Side-chain substitutions in a nanobody directed at a Bacteroides transcriptional regulator

The site on this transcriptional regulator from Bacteroides mixes hydrocarbon side chains with amides and charged groups, spread over helices and loops. A binder must cover the nonpolar surface without burying polar atoms that lack a partner. All structures and binding changes described here come from computational prediction, and none is a laboratory measurement.

Target sequence: MDAIILQENIEGLLSLVRMLLPGGGSAGCVYLDDLSALQRSIHEKINDLYSQRGETPEQDATLCLAILQGYNVSMYANPEDEERKQAVLTRSLSLLDVLPPSLLKQQLSAVCHGMQELCEIN

Starting nanobody (VHH) sequence: DVQLVESGGGLVQPGGSLRLSCAYSGSTRRFKNLDWYRQAPGKERELVAGIFRIIFGNADSTNYADSVKGRFTISRDSAKNTVYLQMNSLKPEDTAVYYCNAKRSRGGEIIDYWGQGTQVTVSS

The two are predicted to dock like this:
Amino acid sequence: MDAIILQENIEGLLSLVRMLLPGGGSAGCVYLDDLSALQRSIHEKINDLYSQRGETPEQDATLCLAILQGYNVSMYANPEDEERKQAVLTRSLSLLDVLPPSLLKQQLSAVCHGMQELCEIN
Amino acid sequence: DVQLVESGGGLVQPGGSLRLSCAYSGSTRRFKNLDWYRQAPGKERELVAGIFRIIFGNADSTNYADSVKGRFTISRDSAKNTVYLQMNSLKPEDTAVYYCNAKRSRGGEIIDYWGQGTQVTVSS
Repeated sequence: MDAIILQENIEGLLSLVRMLLPGGGSAGCVYLDDLSALQRSIHEKINDLYSQRGETPEQDATLCLAILQGYNVSMYANPEDEERKQAVLTRSLSLLDVLPPSLLKQQLSAVCHGMQELCEIN
Repeated sequence: DVQLVESGGGLVQPGGSLRLSCAYSGSTRRFKNLDWYRQAPGKERELVAGIFRIIFGNADSTNYADSVKGRFTISRDSAKNTVYLQMNSLKPEDTAVYYCNAKRSRGGEIIDYWGQGTQVTVSS
């Protein structure tokens, strides 16, 4: 996928994710009918983007961040989604090793550590 | 094991208010979802309100069934490991056993934890 088109699709995913954040819905809340439709759209966007790679470490980190945020707001869980989430998490940790100090690095690091806390296994 | 204990149910007149509490035996920050369900006699258990944790912002996203729109408010006190359901403008159709629920991911599966339930009865 062309890097400009990839960036547009990343922003498309993020715009859907933002609708599920505090202050994103009517009166600061999301109703269940709207929630299911948004989560389905987010899941479809992740499926389109999962196999893509950014042209730079920064774009690839932005892609990984968007995908992890999309999984964070999802209420669905199936084995394929959990495998993909773990793969993106592993990729994100590798990117943190090469990213320079930046807001992007801080955001990706925070999401990775939060995801590890939620996914910790015995 | 994680344990969830509901409290605050009771008998109330139409238009009244109740506040349900769900105490968690562990940190609520480790759960993907923290939800309230209800089950009326002869009906399926339905999701009433939910919280899912926003990892990157230390914030919660909340959601509600249309039937409780503008009347119920879900909230979390992370320091007390407690989730609340403030129920206002109660109607007879809100009569049900209310259950708190928590979900976490473990080994590629979603695991549900349920409380024992608390009865809410709205009757004139």

Residues are numbered sequentially along each chain, without an antibody numbering scheme. Each trial modifies the baseline, the best design so far, and is compared with it. Substitutions are always in the binder, whose three variable loops are CDR1, CDR2 and CDR3. The starting design cannot be placed on the target with confidence.

Trial 1 puts valine in place of Ile55 in CDR2, and predicted binding suffers. The side chain stays branched and nonpolar but loses one carbon. Neither version has a reliable position on the target, so contacts cannot explain the decline, and the baseline stands.

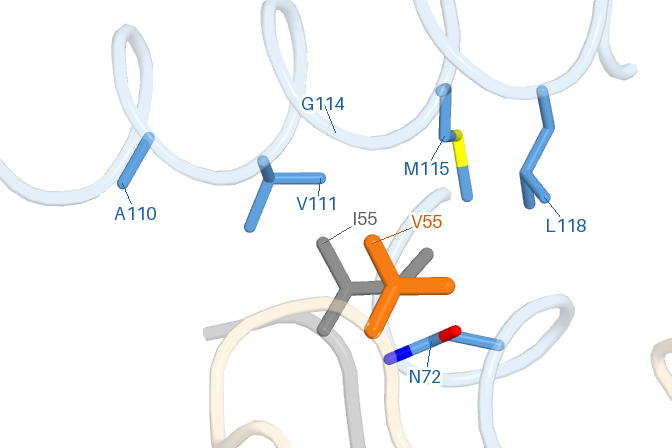
Valine in place of Ile55 near target Asn72, Val111, Met115 and Leu118, with the old side chain gray, the new one orange and target residues blue. Only one of the repeated predictions is pictured each time, with dashes for its possible hydrogen bonds; some don't hold up in repeat predictions, and the text doesn't count them.

Carrying serine in place of Ile54 in CDR2 and asparagine in place of Arg106 in CDR3, the binder of trial 2 is impaired in predicted binding. The pair removes a hydrophobic side chain and a positive charge. Placement remains uncertain, neither change can be singled out, and both are dropped.

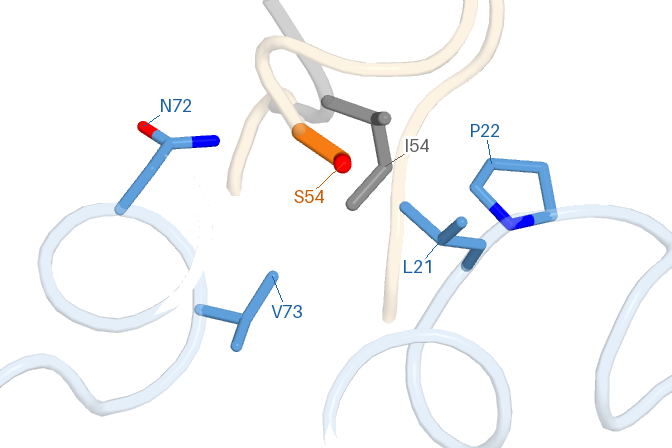
Serine in place of Ile54, with target Leu21, Pro22, Asn72 and Val73.

In trial 3, introducing phenylalanine in place of Arg29 and valine in place of Phe31 is expected to lower binding. CDR1 gives up a charge, and its phenyl ring moves to an earlier position. There is still no dependable complex to interpret, and the starting design is retained.

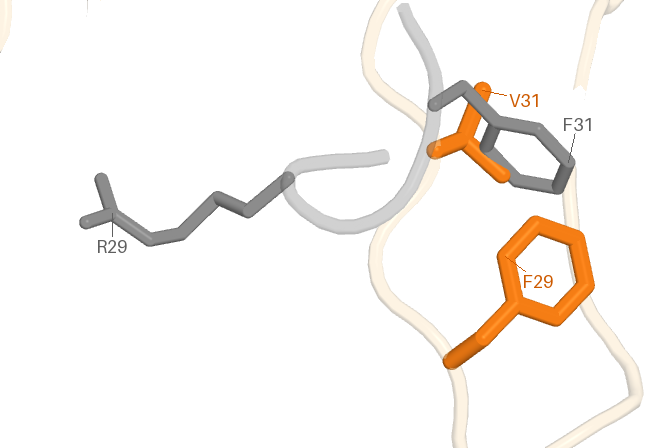
Phenylalanine in place of Arg29 and valine in place of Phe31, with the old binder laid onto the new pose and no target residue close enough to draw.

Glycine in place of Arg106, in trial 4, probably leaves the binder holding the target less tightly. Glycine removes the charge and makes CDR3 more flexible, but the unresolved binding mode leaves the cause open. It is not kept.

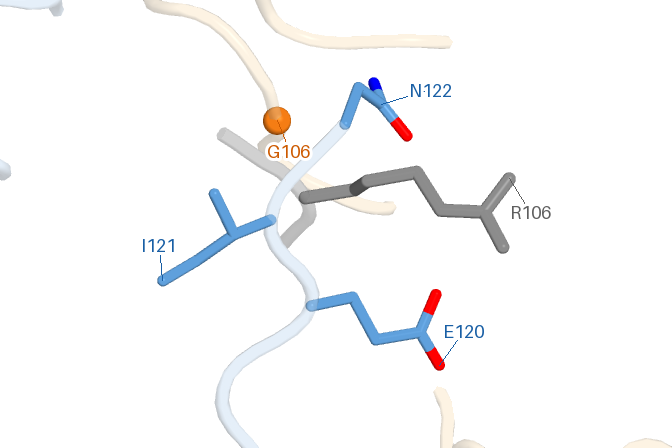
Glycine in place of Arg106, with target Glu120, Ile121 and Asn122.

Trial 5 applies leucine in place of Lys32, tryptophan in place of Phe56 and lysine in place of Gly108, and computed binding goes down. With a change in every CDR and no trustworthy placement, the result says little about any single residue. The set is discarded.

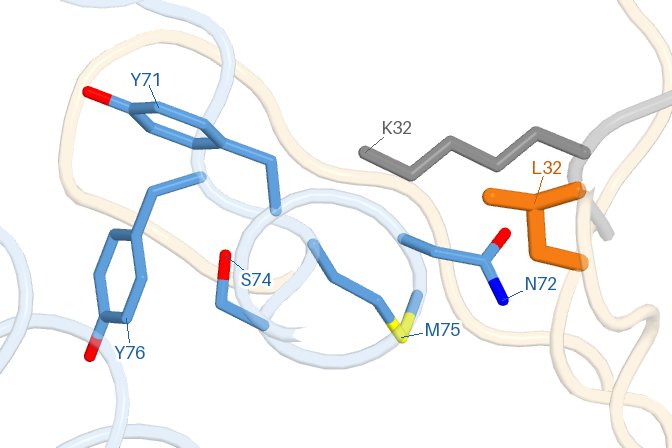
Leucine in place of Lys32, with target Tyr71, Asn72, Ser74, Met75 and Tyr76.

When the binder takes on glutamate in place of Ser105 in trial 6, its predicted engagement with the target is greatly enhanced. A well-defined complex now appears, in which this CDR3 carboxylate forms a salt bridge with target Lys85. Glutamate supplies both the reach and the negative charge that serine lacks, and the pairing plausibly helps settle the binder in one orientation. This design becomes the baseline.

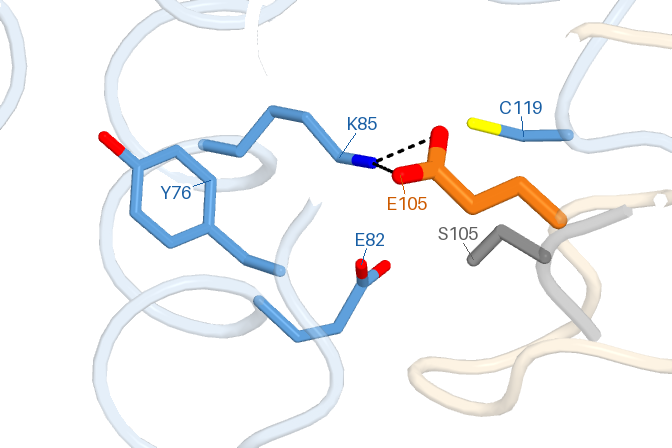
Glutamate in place of Ser105, with target Tyr76, Glu82, Lys85 and Cys119.

With leucine in place of Gly108 in trial 7, predicted binding suffers severely. The CDR3 glycine only grazes target Ala77, Asn78 and Glu82, yet with leucine the binder can no longer be placed reliably. A branched hydrocarbon may suit this partly polar spot poorly, or may disturb the loop, although the contacts establish neither. Glycine is retained.

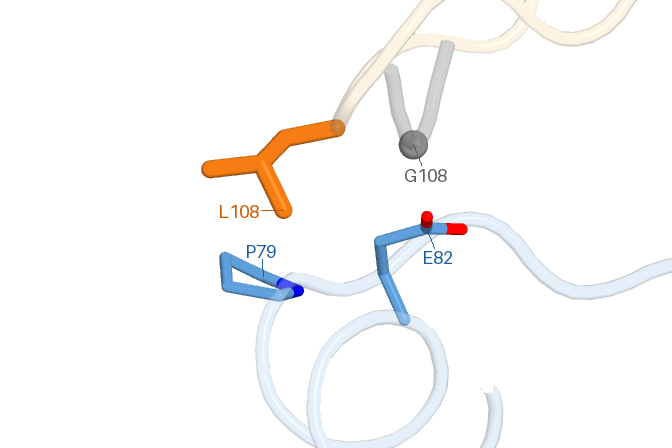
Leucine in place of Gly108, with target Pro79 and Glu82.

Carrying alanine in place of Ile55, the binder of trial 8 is weaker in modelled binding. Isoleucine rests against target Asn72, Gly114, Met115 and Leu118. Alanine keeps the backbone hydrogen bond to Asn72 but packs only against Gly114 and Met115. Binder Arg53 also loses its backbone hydrogen bond to target Asn72, and binder Phe56 loses target Val17 and Asn72. A methyl group seems too small to seat this part of CDR2, and the baseline is unchanged.

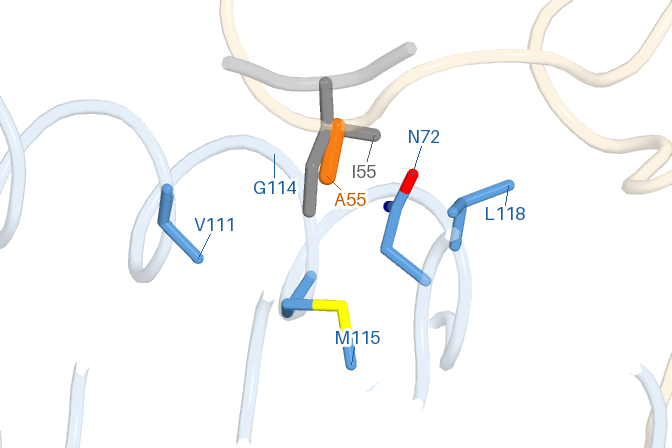
Alanine in place of Ile55, with target Asn72, Val111, Gly114, Met115 and Leu118.

Introducing tyrosine in place of Arg104, in trial 9, is predicted to lower binding sharply. The CDR3 arginine only brushes target Glu120, Ile121 and Asn122, and tyrosine finds no consistent partner. Elsewhere, binder Arg29 and Arg53 both lose salt bridges to target Glu117. The cost may therefore be indirect, through altered loop shape or less positive charge near an acidic region. Arginine stays.

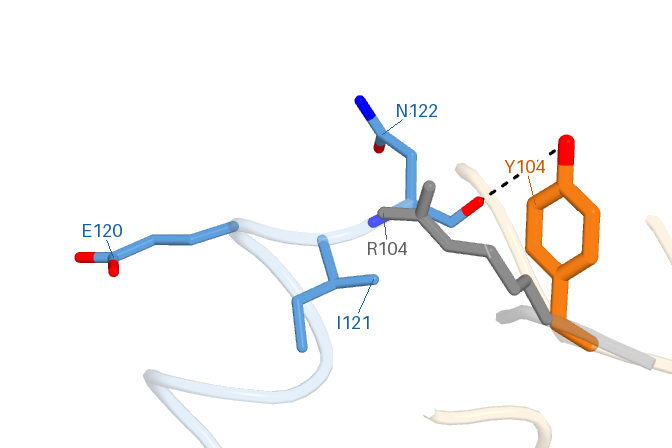
Tyrosine in place of Arg104, with target Glu120, Ile121 and Asn122.

Tryptophan in place of Phe56, alone this time in trial 10, probably leaves the binder holding the target more tightly. Both rings lie against target Leu21, Gln69, Asn72 and Val111, while the indole adds Ala110 and gives up Val17 and Val73. Binder Arg30 also gains contacts with target Ile121 and Asn122. The broader ring may fill this largely nonpolar patch better, a benefit not apparent amid the other changes of trial 5. Trp56 joins the baseline.

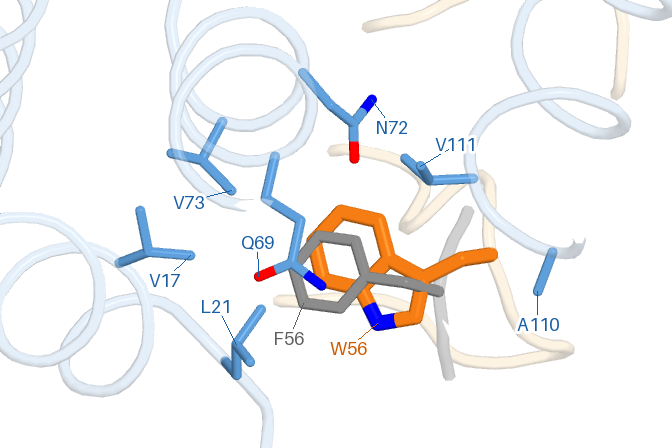
Tryptophan in place of Phe56, with target Val17, Leu21, Gln69, Asn72, Val73, Ala110 and Val111.

If threonine in place of Arg30 is applied, as in trial 11, computed binding goes down steeply. The CDR1 arginine lies against target Ile121 and has a backbone hydrogen bond to Asn122, whereas threonine merely skims target Leu118. Binder Lys103 also loses target Met75. A short, neutral side chain apparently cannot supply arginine's reach or charge, and the substitution is rejected.

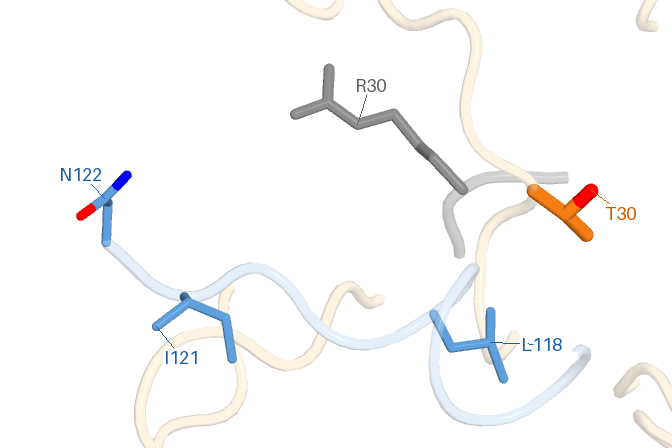
Threonine in place of Arg30, with target Leu118, Ile121 and Asn122.

In trial 12 the binder takes on threonine in place of Arg30 together with asparagine in place of Arg104, and its predicted engagement is badly impaired. Thr30 has no lasting contact, and Asn104 trades arginine's packing against target Asn122 for a glancing approach to Met75. Binder Arg53 loses its salt bridge to target Glu117. Since Thr30 is costly alone, the effect of Asn104 cannot be judged. Both arginines remain.

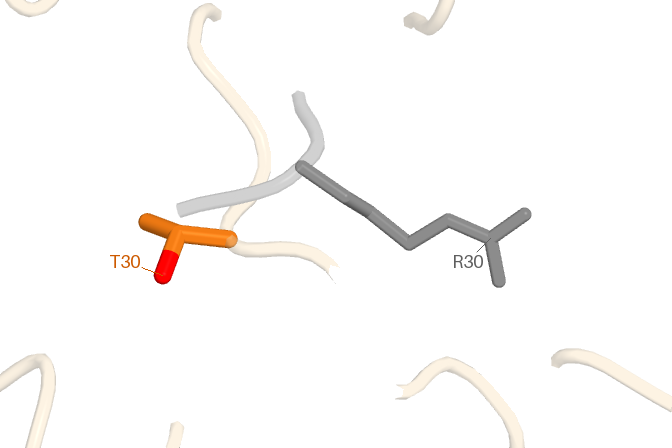
Threonine in place of Arg30, with the old binder laid onto the new pose and no target residue near enough to be shown.

With leucine in place of Phe52 and leucine in place of Ile110, in trial 13, predicted binding improves. In CDR2, Leu52 keeps target Val73 but gives up Leu20. In CDR3, Leu110 keeps target Ala77 and adds Met75, whose flexible thioether suits an aliphatic neighbor. Binder Ala59 and Ser61 gain target Pro22 and Leu21, respectively. Binder Arg53 loses its salt bridge to target Glu117, which thus appears dispensable. Both leucines enter the baseline, with the credit undivided.

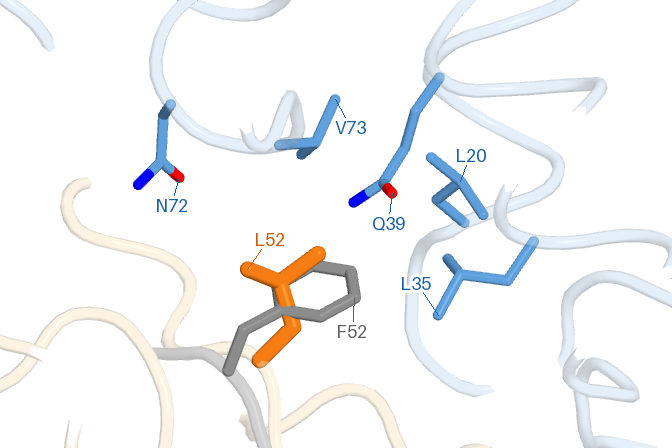
Leucine in place of Phe52, with target Leu20, Leu35, Gln39, Asn72 and Val73.

Carrying threonine in place of Asn33, valine in place of Ile55 and leucine in place of Gly57, the binder of trial 14 is improved in modelled binding. Thr33 in CDR1 preserves the contact with target Met75. Val55 keeps the backbone hydrogen bond to target Asn72 and exchanges Val111 for Leu118. Leu57 meets target Leu21, where glycine had no regular partner. This added hydrophobic cover is a plausible source of the gain, though no variant isolates it. Binder Arg30 loses target Ile121 and Asn122, so those contacts may not fully explain its earlier importance. All three substitutions are carried forward.

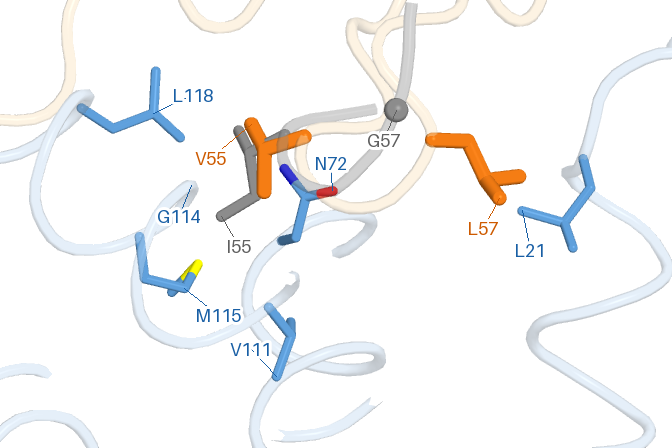
Valine in place of Ile55 and leucine in place of Gly57, with target Leu21, Asn72, Val111, Met115 and Leu118.

Introducing serine in place of Trp56, in trial 15, is expected to lower binding. In this baseline the indole spans target Val17, Leu21, Gln69, Asn72, Val73, Ala110 and Val111. Serine hydrogen-bonds to Gln69 but packs only against Val111. The new polar bond apparently does not repay the loss of so much buried surface, and tryptophan is kept.

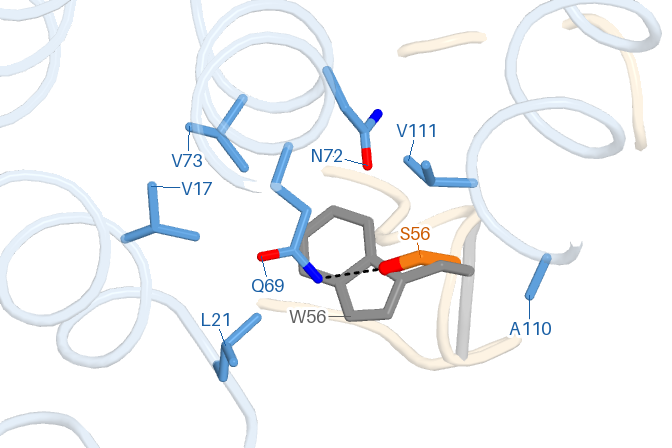
Serine in place of Trp56, with target Val17, Leu21, Gln69, Asn72, Val73, Ala110 and Val111.

Trial 16 restores isoleucine in place of Val55, phenylalanine in place of Trp56 and isoleucine in place of Leu110, which probably leaves binding about as tight as before. Ile55 reproduces valine's contacts, Phe56 gives up target Val17, Val73 and Ala110, and Ile110 adds target Tyr76. Binder Glu105 also moves away from the like charge of target Glu82. Gains may offset the smaller ring, or tryptophan's advantage may depend on its neighbors. The baseline stands.

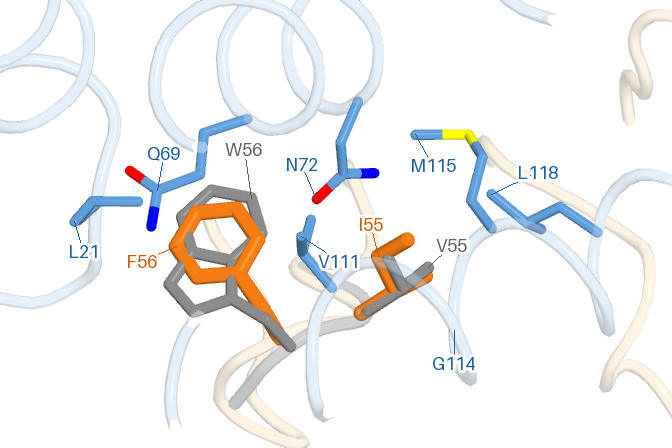
Phenylalanine in place of Trp56 and isoleucine in place of Val55, with target Leu21, Gln69, Asn72, Val111, Met115 and Leu118.

If proline in place of Phe31, threonine in place of Arg53 and valine in place of Glu105 are applied, as in trial 17, computed binding goes down. Position 31 remains at the fringe of target Leu118, and Thr53 keeps the backbone hydrogen bond to target Asn72. Val105 contacts target Cys119, pairs its backbone with that of Glu120 and avoids repulsion from Glu82, but forfeits the salt bridge to Lys85. That loss is a likely contributor, although the other substitutions may share the cost. None is adopted.

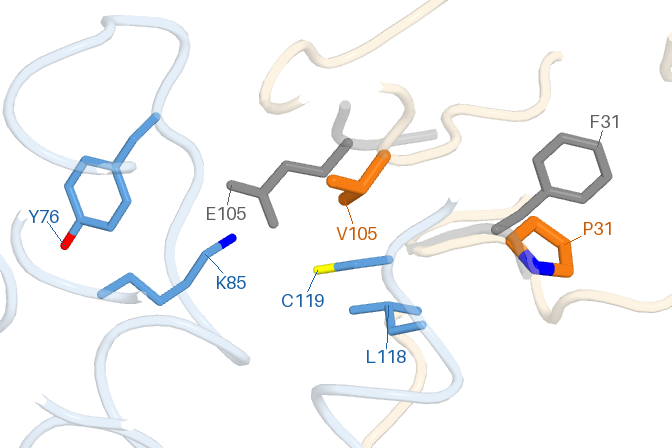
Valine in place of Glu105 and proline in place of Phe31, with target Tyr76, Lys85, Leu118 and Cys119.

When the binder takes on tyrosine in place of Gly108 in trial 18, its predicted engagement is roughly preserved. Glycine's backbone hydrogen bond with target Asn78 gives way to ring packing against Ala77, Asn78, Pro79 and Glu82. Meanwhile binder Arg53 loses its bond to target Asn72 and binder Val55 loses target Leu118, so gains and losses may cancel. Bulk alone is therefore an unlikely explanation for the leucine result, although that arose on an earlier baseline. Gly108 remains.

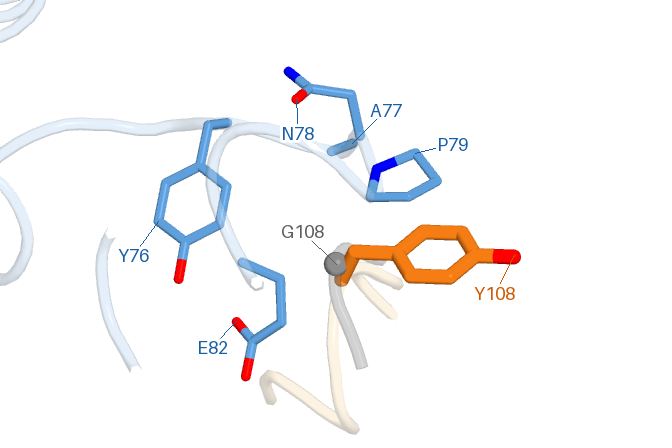
Tyrosine in place of Gly108, with target Tyr76, Ala77, Asn78, Pro79 and Glu82.

The best design overall is that of trial 14, which carries Thr33, Leu52, Val55, Trp56, Leu57, Glu105 and Leu110. Its interface is modelled with confidence, and its predicted binding is far better than that of the starting design.

Final nanobody sequence: DVQLVESGGGLVQPGGSLRLSCAYSGSTRRFKTLDWYRQAPGKERELVAGILRIVWLNADSTNYADSVKGRFTISRDSAKNTVYLQMNSLKPEDTAVYYCNAKRERGGELIDYWGQGTQVTVSS

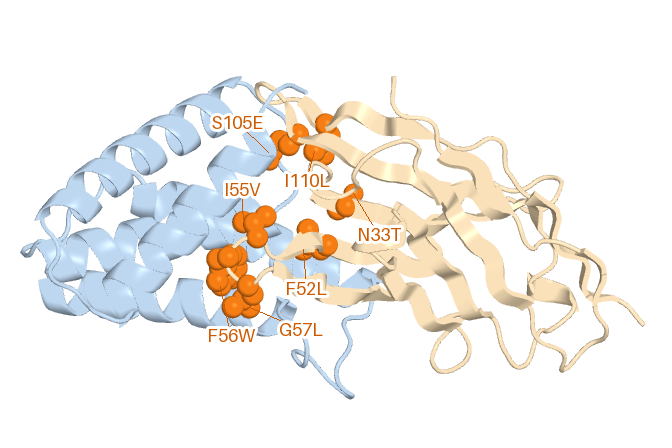
The whole final complex, with the target pale blue, the binder pale orange and side chains that differ from the start as orange spheres.

Against this target, the predictions favor a hydrophobic CDR2 supported by a charge pair in CDR3. Binder position 105 is best served by glutamate facing target Lys85, despite nearby Glu82. Position 56 calls for a large aromatic ring among target Leu21, Gln69, Asn72 and Val111, with tryptophan preferred in the direct comparison. Position 55 suits valine or isoleucine against target Met115 and Leu118. Leucines at 52, 57 and 110 cover target Val73, Leu21 and Met75, respectively, though each is tested only in combination. The final model also includes backbone hydrogen bonds from binder positions 53 and 55 to target Asn72, a salt bridge from binder Arg29 to target Glu117, and backbone pairing of framework Thr62 and Tyr64 with target Val30.

The predictions disfavor small side chains at binder positions 55 and 56, leucine at 108, threonine at 30 and tyrosine at 104. They favor keeping the arginines at those last two positions, even where their direct contacts with the target look slight.